The binder, a nanobody, covers a largely helical face of a STAS domain-containing protein from Desulfobacterales, where a patch of leucines and isoleucines is bordered by acidic side chains and a loop bearing a tyrosine. All structures and outcomes here are computed, and none is measured.

Target sequence: MEISVLQEKDTVYFVVGGDIDERGADMLTNQFRELTVKAAVTNLILDFKSVAYIGSSGIGAIILFYKKLAQSGGSISIRNVSKEIYDLLSDLDINKIIRIYSA

Starting nanobody sequence: QVQLVESGGGLVQAGGSLRLSCAASGFTVSKAPMRWYRQAPGKEREWVAAIYPSGGSTYYADSVKGRFTISRDNAKNTVYLQMNSLKPEDTAVYYCNVLLKIGKYVFEDYWGQGTQVTVSA

This is the structural model for those sequences.
């Protein structure tokens, strides 16, 4: 798994290039940590076009960062989600706290 | 205590069929995302199929679409993978997985021990 980072003003895009297993969750957590060092970011968009799997560690990493951004008025959303991942995250009620957009 | 026990694997000739079972205990299969994975020797584990609580929706990897069917029997608390038109490249250990909500926005993955499927040419 790889993460490509793009920034446009106060919006950052994480393009996730593979499945979010335990190793992928660690990579996401590291990128989240690096993002908090930069003071200019208020919106984070995760691009899941290439994501076919997400485990509990990846979901946990995203929720933890959602809570951190919410404390400072920032936002996180997930885009280009496959139908399978969309239904998974909806069944887990993740869509009630993080906006999730299908492809 | 959460347990997943796969069964139904074996040796089958190409073009044949097998049905895998995943007997679950400690949770209700109709209320949690259930998934099948497989791992061939020397390869990374790959997702195969999923069945989700919402409307009983089912999903498949492109490599198995049209050949494999995931289903569940709520009375037996069991998930199945019907595998038809088997190919040698389907040879793998097949694992059942559940993603359980164990708290508000807290989740845990559980895995079975796997069942071997071998497809001979």
């Amino acid at each position: 798994m790889e993460i490509s980072v793009l920034q446009e003003k106060d919006t950052v895009y994480f393009v996730v290039g593979g499945d979010i297993d335990e190793r992928g969750a660690d990579m996401l957590t590291n990128q989240f940590r690096e993002l908090t060092v930069k003071a200019a970011v208020t919106n984070l968009i995760l691009d899941f076009k290439s994501v076919a799997y997400i485990g509990s560690s990846g979901i946990g990493a995203i929720i933890l960062f959602y809570k951190k951004l919410a404390q400072s008025g920032g936002s996180i959303s997930i885009r280009n989600v496959s139908k399978e991942i969309y239904d998974l995250l909806s069944d887990l009620d993740i869509n009630k706290i993080i906006r999730i957009y299908s492809a | 205590q959460v347990q997943l026990v796969e069964s139904g694997g074996g040796l089958v000739q190409a073009g044949g069929s097998l049905r895998l079972s995943c007997a679950a205990s400690g949770f209700t299969v109709s209320k949690a995302p259930m998934r099948w994975y497989r791992q061939a020797p020397g390869k990374e584990r790959e997702w195969v199929a999923a069945i989700y609580p919402s409307g009983g929706s089912t999903y498949y990897a492109d490599s198995v679409k049209g050949r494999f069917t995931i289903s569940r029997d709520n009375a037996k608390n069991t998930v199945y993978l019907q595998m038809n038109s088997l190919k040698p490249e389907d040879t793998a250990v097949y694992y059942c997985n559940v993603l359980l909500k164990i708290g508000k926005y807290v989740f845990e993955d559980y895995w079975g021990q796997g069942t071997q499927v071998t497809v001979s040419a």

Numbering runs sequentially along each chain, without an antibody scheme. Each variant is built on and compared with the parent sequence, the best design so far.

The first replacement is Y59W in CDR2, where tyrosine packs against target K83, E84 and D87 and hydrogen-bonds to D87. Should the binder carry it, its affinity is predicted to fall. Tryptophan keeps the packing but loses the hydrogen bond, which probably explains the cost.

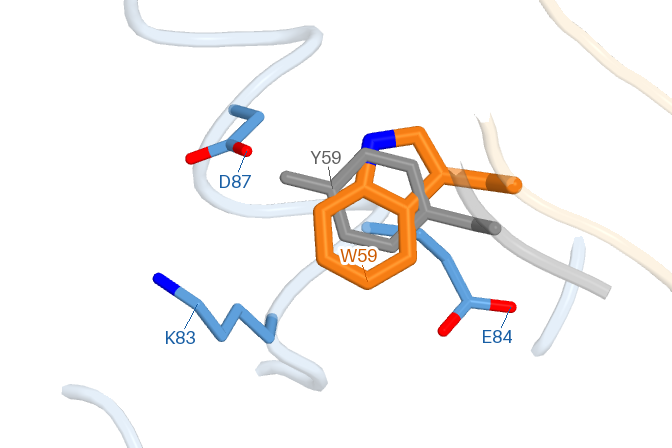
Y59W beside target K83, E84 and D87, with the old side chain gray, the new one orange and target residues blue. Each close-up shows one of several predicted models, with close polar atoms joined by dashes; only those that persist from model to model count as bonds in the text.

The next variant combines R35W in CDR1 with K101R in CDR3. R35 lies against target Y53 and hydrogen-bonds to the I54 backbone, while K101 forms a salt bridge with target D93. The computed verdict is stabilizing for binding, and both replacements enter the parent sequence. The pose shifts: W35 hydrogen-bonds to target Y53 and covers G55 and S56, R101 rests against target D93, and framework Y37 gains a hydrogen bond to target E22. A broad ring plausibly suits the surface left open by a glycine, though this variant cannot apportion the credit.

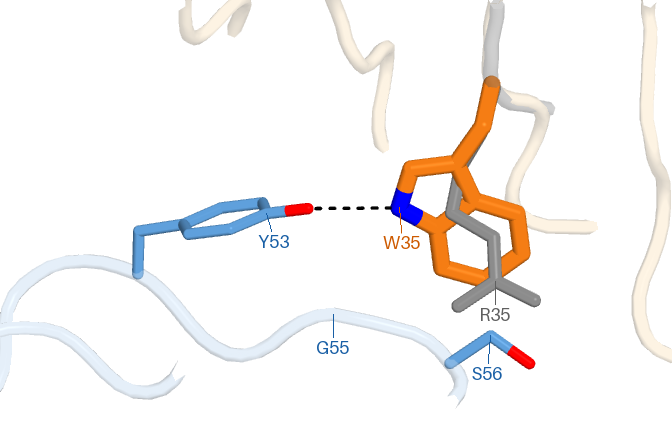
R35W with target Y53, G55 and S56, the old binder laid onto the new pose.

P33I alters a CDR1 proline that sits on target L88 and L92. This variant is predicted to perform far worse than the parent sequence. No reliable pose emerges. Isoleucine is also hydrophobic, so the proline's compact shape or backbone constraint may be what matters.

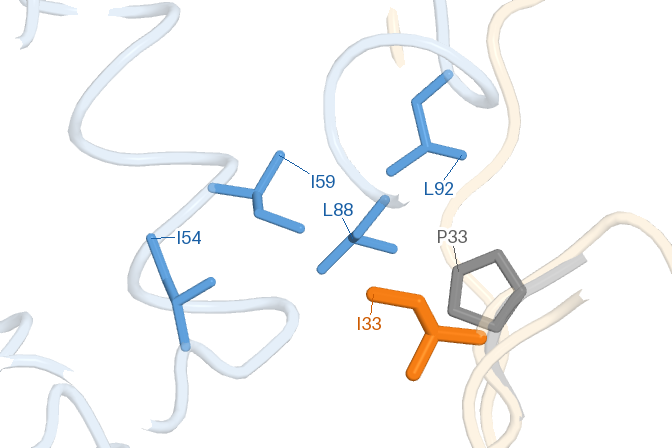
P33I with target I54, I59, L88 and L92.

P53F replaces the CDR2 proline touching target L88 and D91. The prediction is a much worse binder. The complex cannot be modelled with confidence, perhaps because the loop cannot accommodate a bulky ring here.

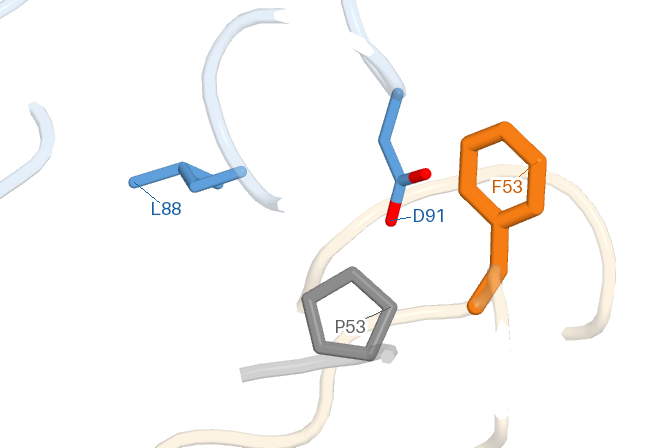
P53F with target L88 and D91.

S54A changes a CDR2 serine that contacts target D87 and hydrogen-bonds to D91 through both side chain and backbone. The computed call on binding is unfavorable. Alanine keeps the D87 contact and the backbone bond, but has no hydroxyl to offer the carboxylate, the likely loss.

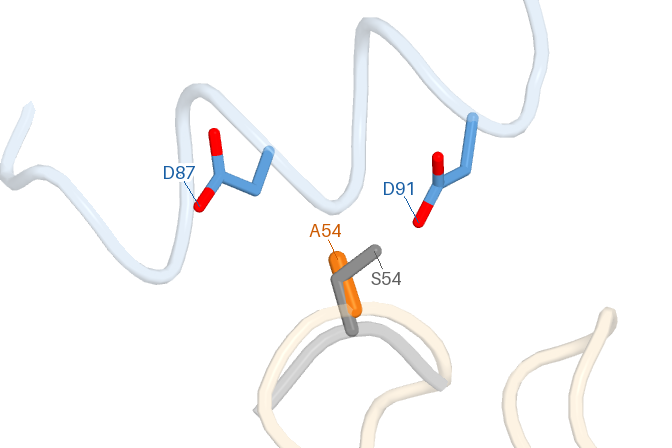
S54A with target D87 and D91.

S57H, also in CDR2, replaces a serine that only grazes target E84. In predicted binding, it roughly matches the parent sequence, which is retained. Histidine packs against E84, but this added contact seems to be worth little.

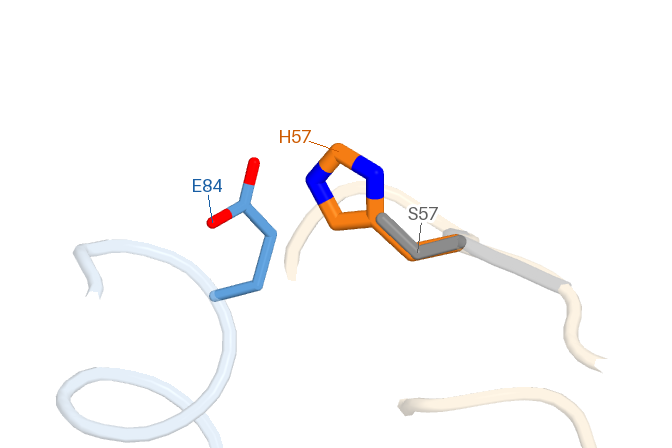
S57H beside target E84.

N97I changes a CDR3 asparagine in faint contact with target S56. With this replacement, affinity is expected to rise, and I97 joins the parent sequence. Isoleucine makes no lasting contact with the target, so the contacts do not explain the gain. Its β-branched side chain might support the strand leading into CDR3.

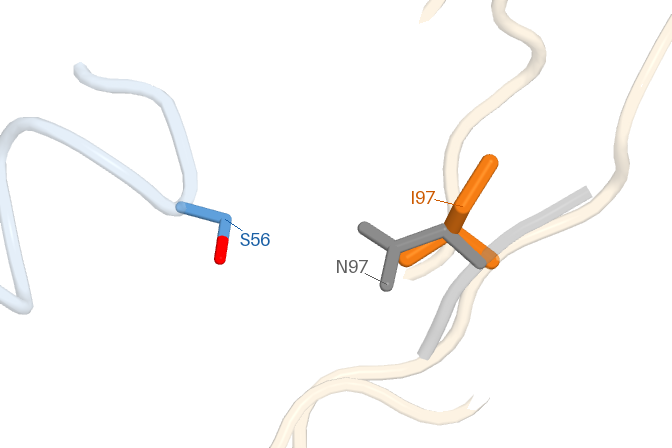
N97I near target S56.

P53Y returns to the proline against target L88 and D91. The modelled effect on binding is strongly destabilizing. Tyrosine touches D91 and bonds to it through the backbone, but leaves L88. Despite some new packing elsewhere, binder Y37 loses target E22 and binder A50 loses target Y53. As with phenylalanine, a large ring seems a poor substitute for this proline.

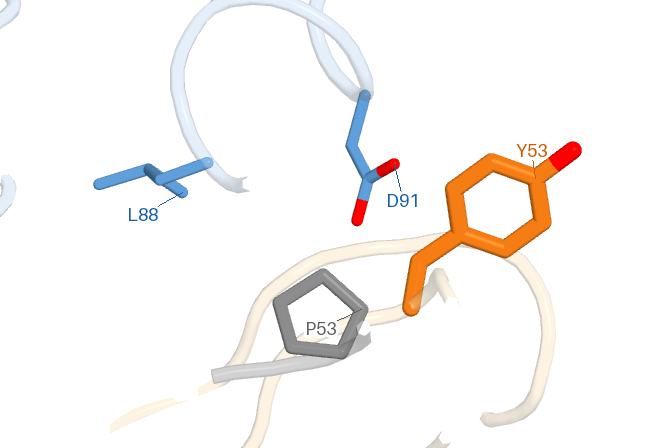
P53Y with target L88 and D91.

A50Y and P53K come together in CDR2, where A50 rests on target Y53 and P53 on target L88 and D91. The pair is predicted to perform far worse than the parent sequence. In a shifted pose, Y50 only brushes target E84 and L88, K53 contacts D91 without a salt bridge, and binder W35 loses its hydrogen bond to target Y53. Either larger side chain could be displacing the binder.

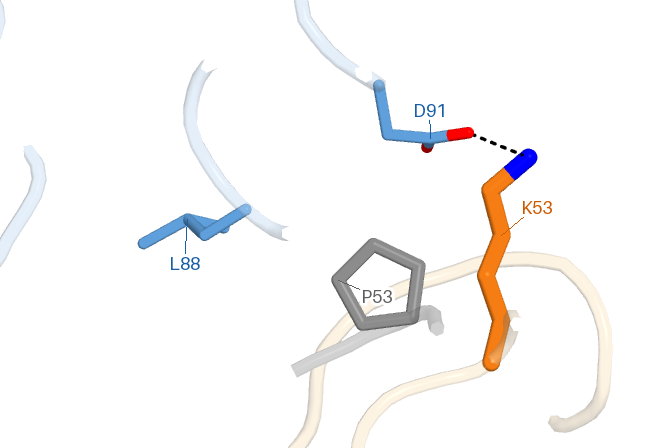
P53K with target L88 and D91.

W35N replaces the tryptophan that hydrogen-bonds to target Y53 and covers G55 and S56. The model gives a much weaker binder. Asparagine hardly reaches Y53, the pose moves, and the binder's contacts from P33 to target L92 and from Y37 to target E22 disappear. A short polar side chain apparently cannot fill this space.

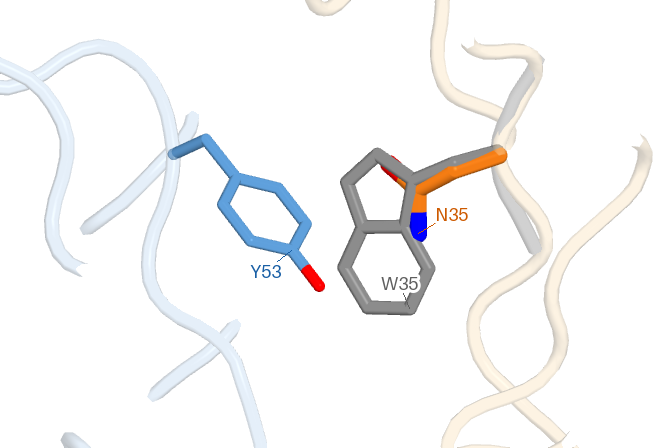
W35N with target Y53, the old binder laid onto the new pose.

A50V adds two methyl groups to the alanine against target Y53. Its effect on binding is computed to be highly unfavorable. Valine still touches that tyrosine, but binder Y52 no longer does. Crowding is plausible, although so small a change in contacts does not fully explain so large a loss.

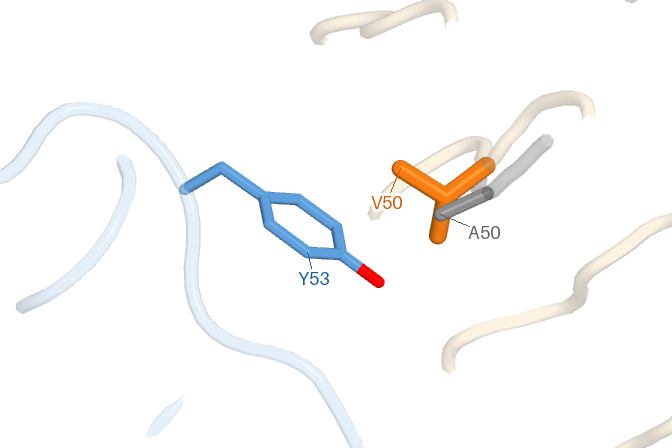
A50V beside target Y53.

W35R restores the original arginine in place of the tryptophan on target Y53, G55 and S56. In predicted binding, it falls short of the parent sequence. The pose shifts and arginine regains its bond to the target I54 backbone. Binder R45 gains a salt bridge with target D21, but Y37 again loses target E22. Since R101 stays in place, the comparison supports a benefit from W35 itself.

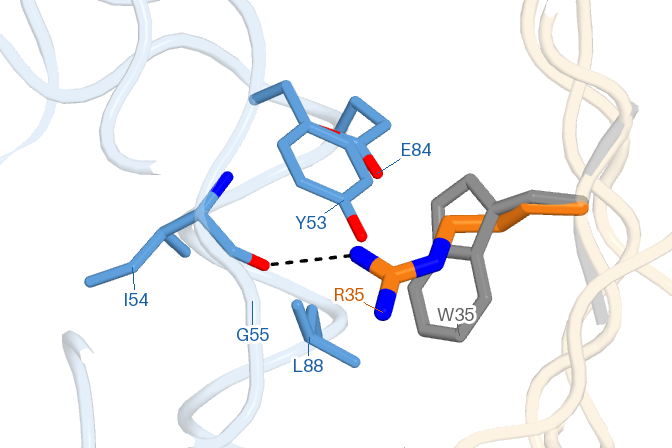
W35R with target Y53, I54, G55, E84 and L88, the old binder laid onto the new pose.

L99S and Y105N both alter CDR3. L99 packs against target I59, while Y105 lies on target Y66, K67 and I97, with a backbone hydrogen bond to K67. Should the binder carry both, its affinity is predicted to fall sharply. No dependable pose is found. Lost hydrophobic cover over I59 may contribute, but the two effects cannot be separated.

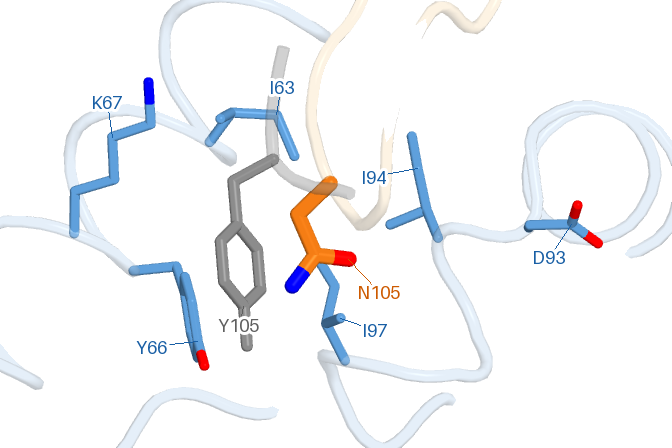
Y105N with target I63, Y66, K67, D93, I94 and I97, the variant laid onto the earlier design's pose.

A50W is paired with Y52H in CDR2. A50 contacts target Y53, and binder Y52 spans target Y53, E84 and L88 while hydrogen-bonding to the I54 backbone. The computed verdict is severely destabilizing for binding. The binder moves, placing W50 on target L88 and H52 against target D87 and D91, with a hydrogen bond to D91. W35 comes off target G55 and S56. This fits a lack of room at position 50, though the loss of the tyrosine may matter too.

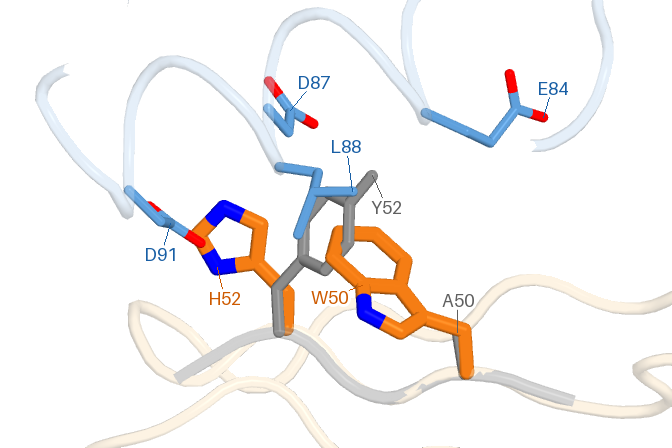
Y52H and A50W with target E84, D87, L88 and D91, the old binder laid onto the new pose.

L99F and F107L swap two CDR3 hydrophobes, the leucine on target I59 and the phenylalanine on target I63, L92 and I94. This variant is predicted to perform far below the parent sequence. It yields no credible pose. The composition is unchanged, suggesting that shape matters at one or both positions.

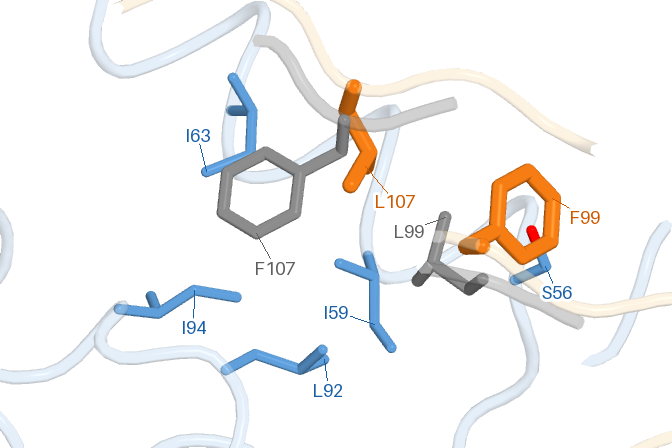
F107L and L99F with target S56, I59, I63, L92 and I94, the variant laid onto the earlier design's pose.

Y59E and Y105S replace two tyrosines, the first now resting on target Y53 and the second on target Y66, K67 and I97. The expected result is a far poorer binder. Its placement is too uncertain to read contacts. A glutamate near target E84 and D87 could be repelled, but neither replacement is isolated.

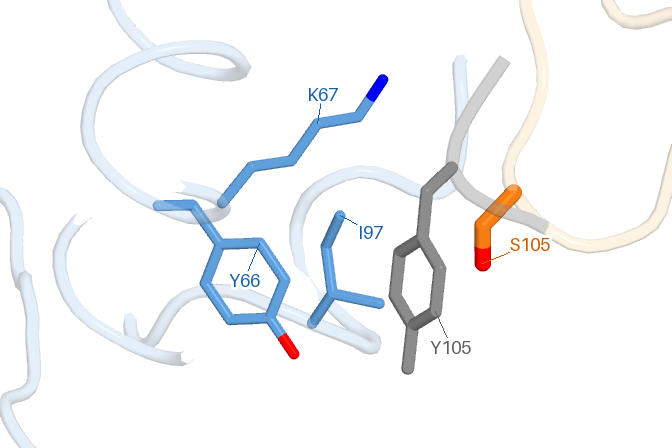
Y105S with target Y66, K67 and I97, the variant laid onto the earlier design's pose.

Y105E alone changes the CDR3 tyrosine against target Y66, K67 and I97. The computed call on binding is favorable, and E105 enters the parent sequence. Glutamate packs against and hydrogen-bonds to target Y66 and keeps the backbone bond to K67, although the contact with target I97 goes, as does binder D109's hydrogen bond to target S56. The new bond and a negative charge near a lysine probably compensate. An aromatic ring is evidently not required here.

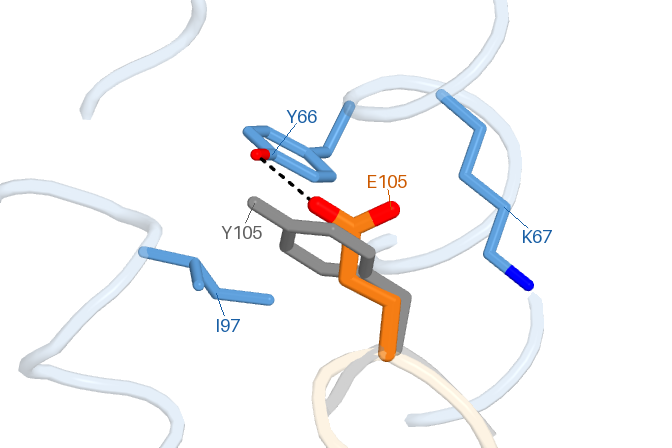
Y105E with target Y66, K67 and I97.

The best design overall carries R35W, N97I, K101R and Y105E. It is predicted to bind far better than the starting nanobody, with a confidently modelled interface.

Final sequence: QVQLVESGGGLVQAGGSLRLSCAASGFTVSKAPMWWYRQAPGKEREWVAAIYPSGGSTYYADSVKGRFTISRDNAKNTVYLQMNSLKPEDTAVYYCIVLLRIGKEVFEDYWGQGTQVTVSA

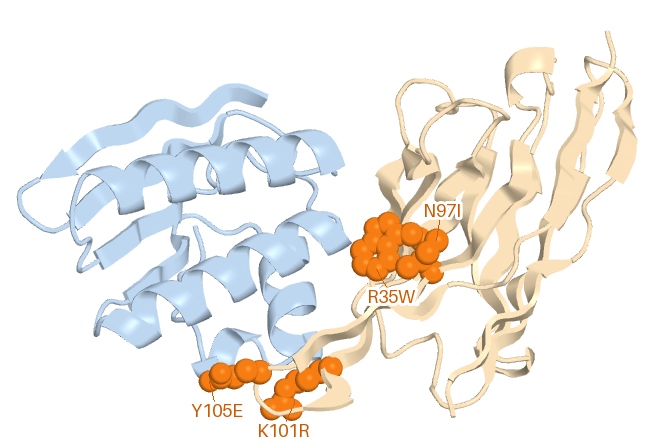
The final complex, with the target pale blue, the binder pale orange and side chains that differ from the start as orange spheres.

The predictions favor a binder that surrounds target Y53, with tryptophan at 35, a small alanine at 50, and aromatic W47, Y52 and Y59, while Y37 bonds to target E22. Over the hydrophobic patch they favor prolines at 33 and 53 against target L88, along with L99 on target I59 and F107 on target I63, L92 and I94, though these two are tested only in paired replacements. The polar border suits a hydroxyl at 54 for target D91 and glutamate at 105 for target Y66. R101 forms a salt bridge with target D93, with no demonstrated advantage over lysine, and isoleucine at 97 appears to help indirectly. The changes to avoid are added bulk at 50, replacement of either proline, arginine or asparagine at 35, loss of the hydroxyl at 54, tryptophan at 59, and exchange of the two CDR3 hydrophobes.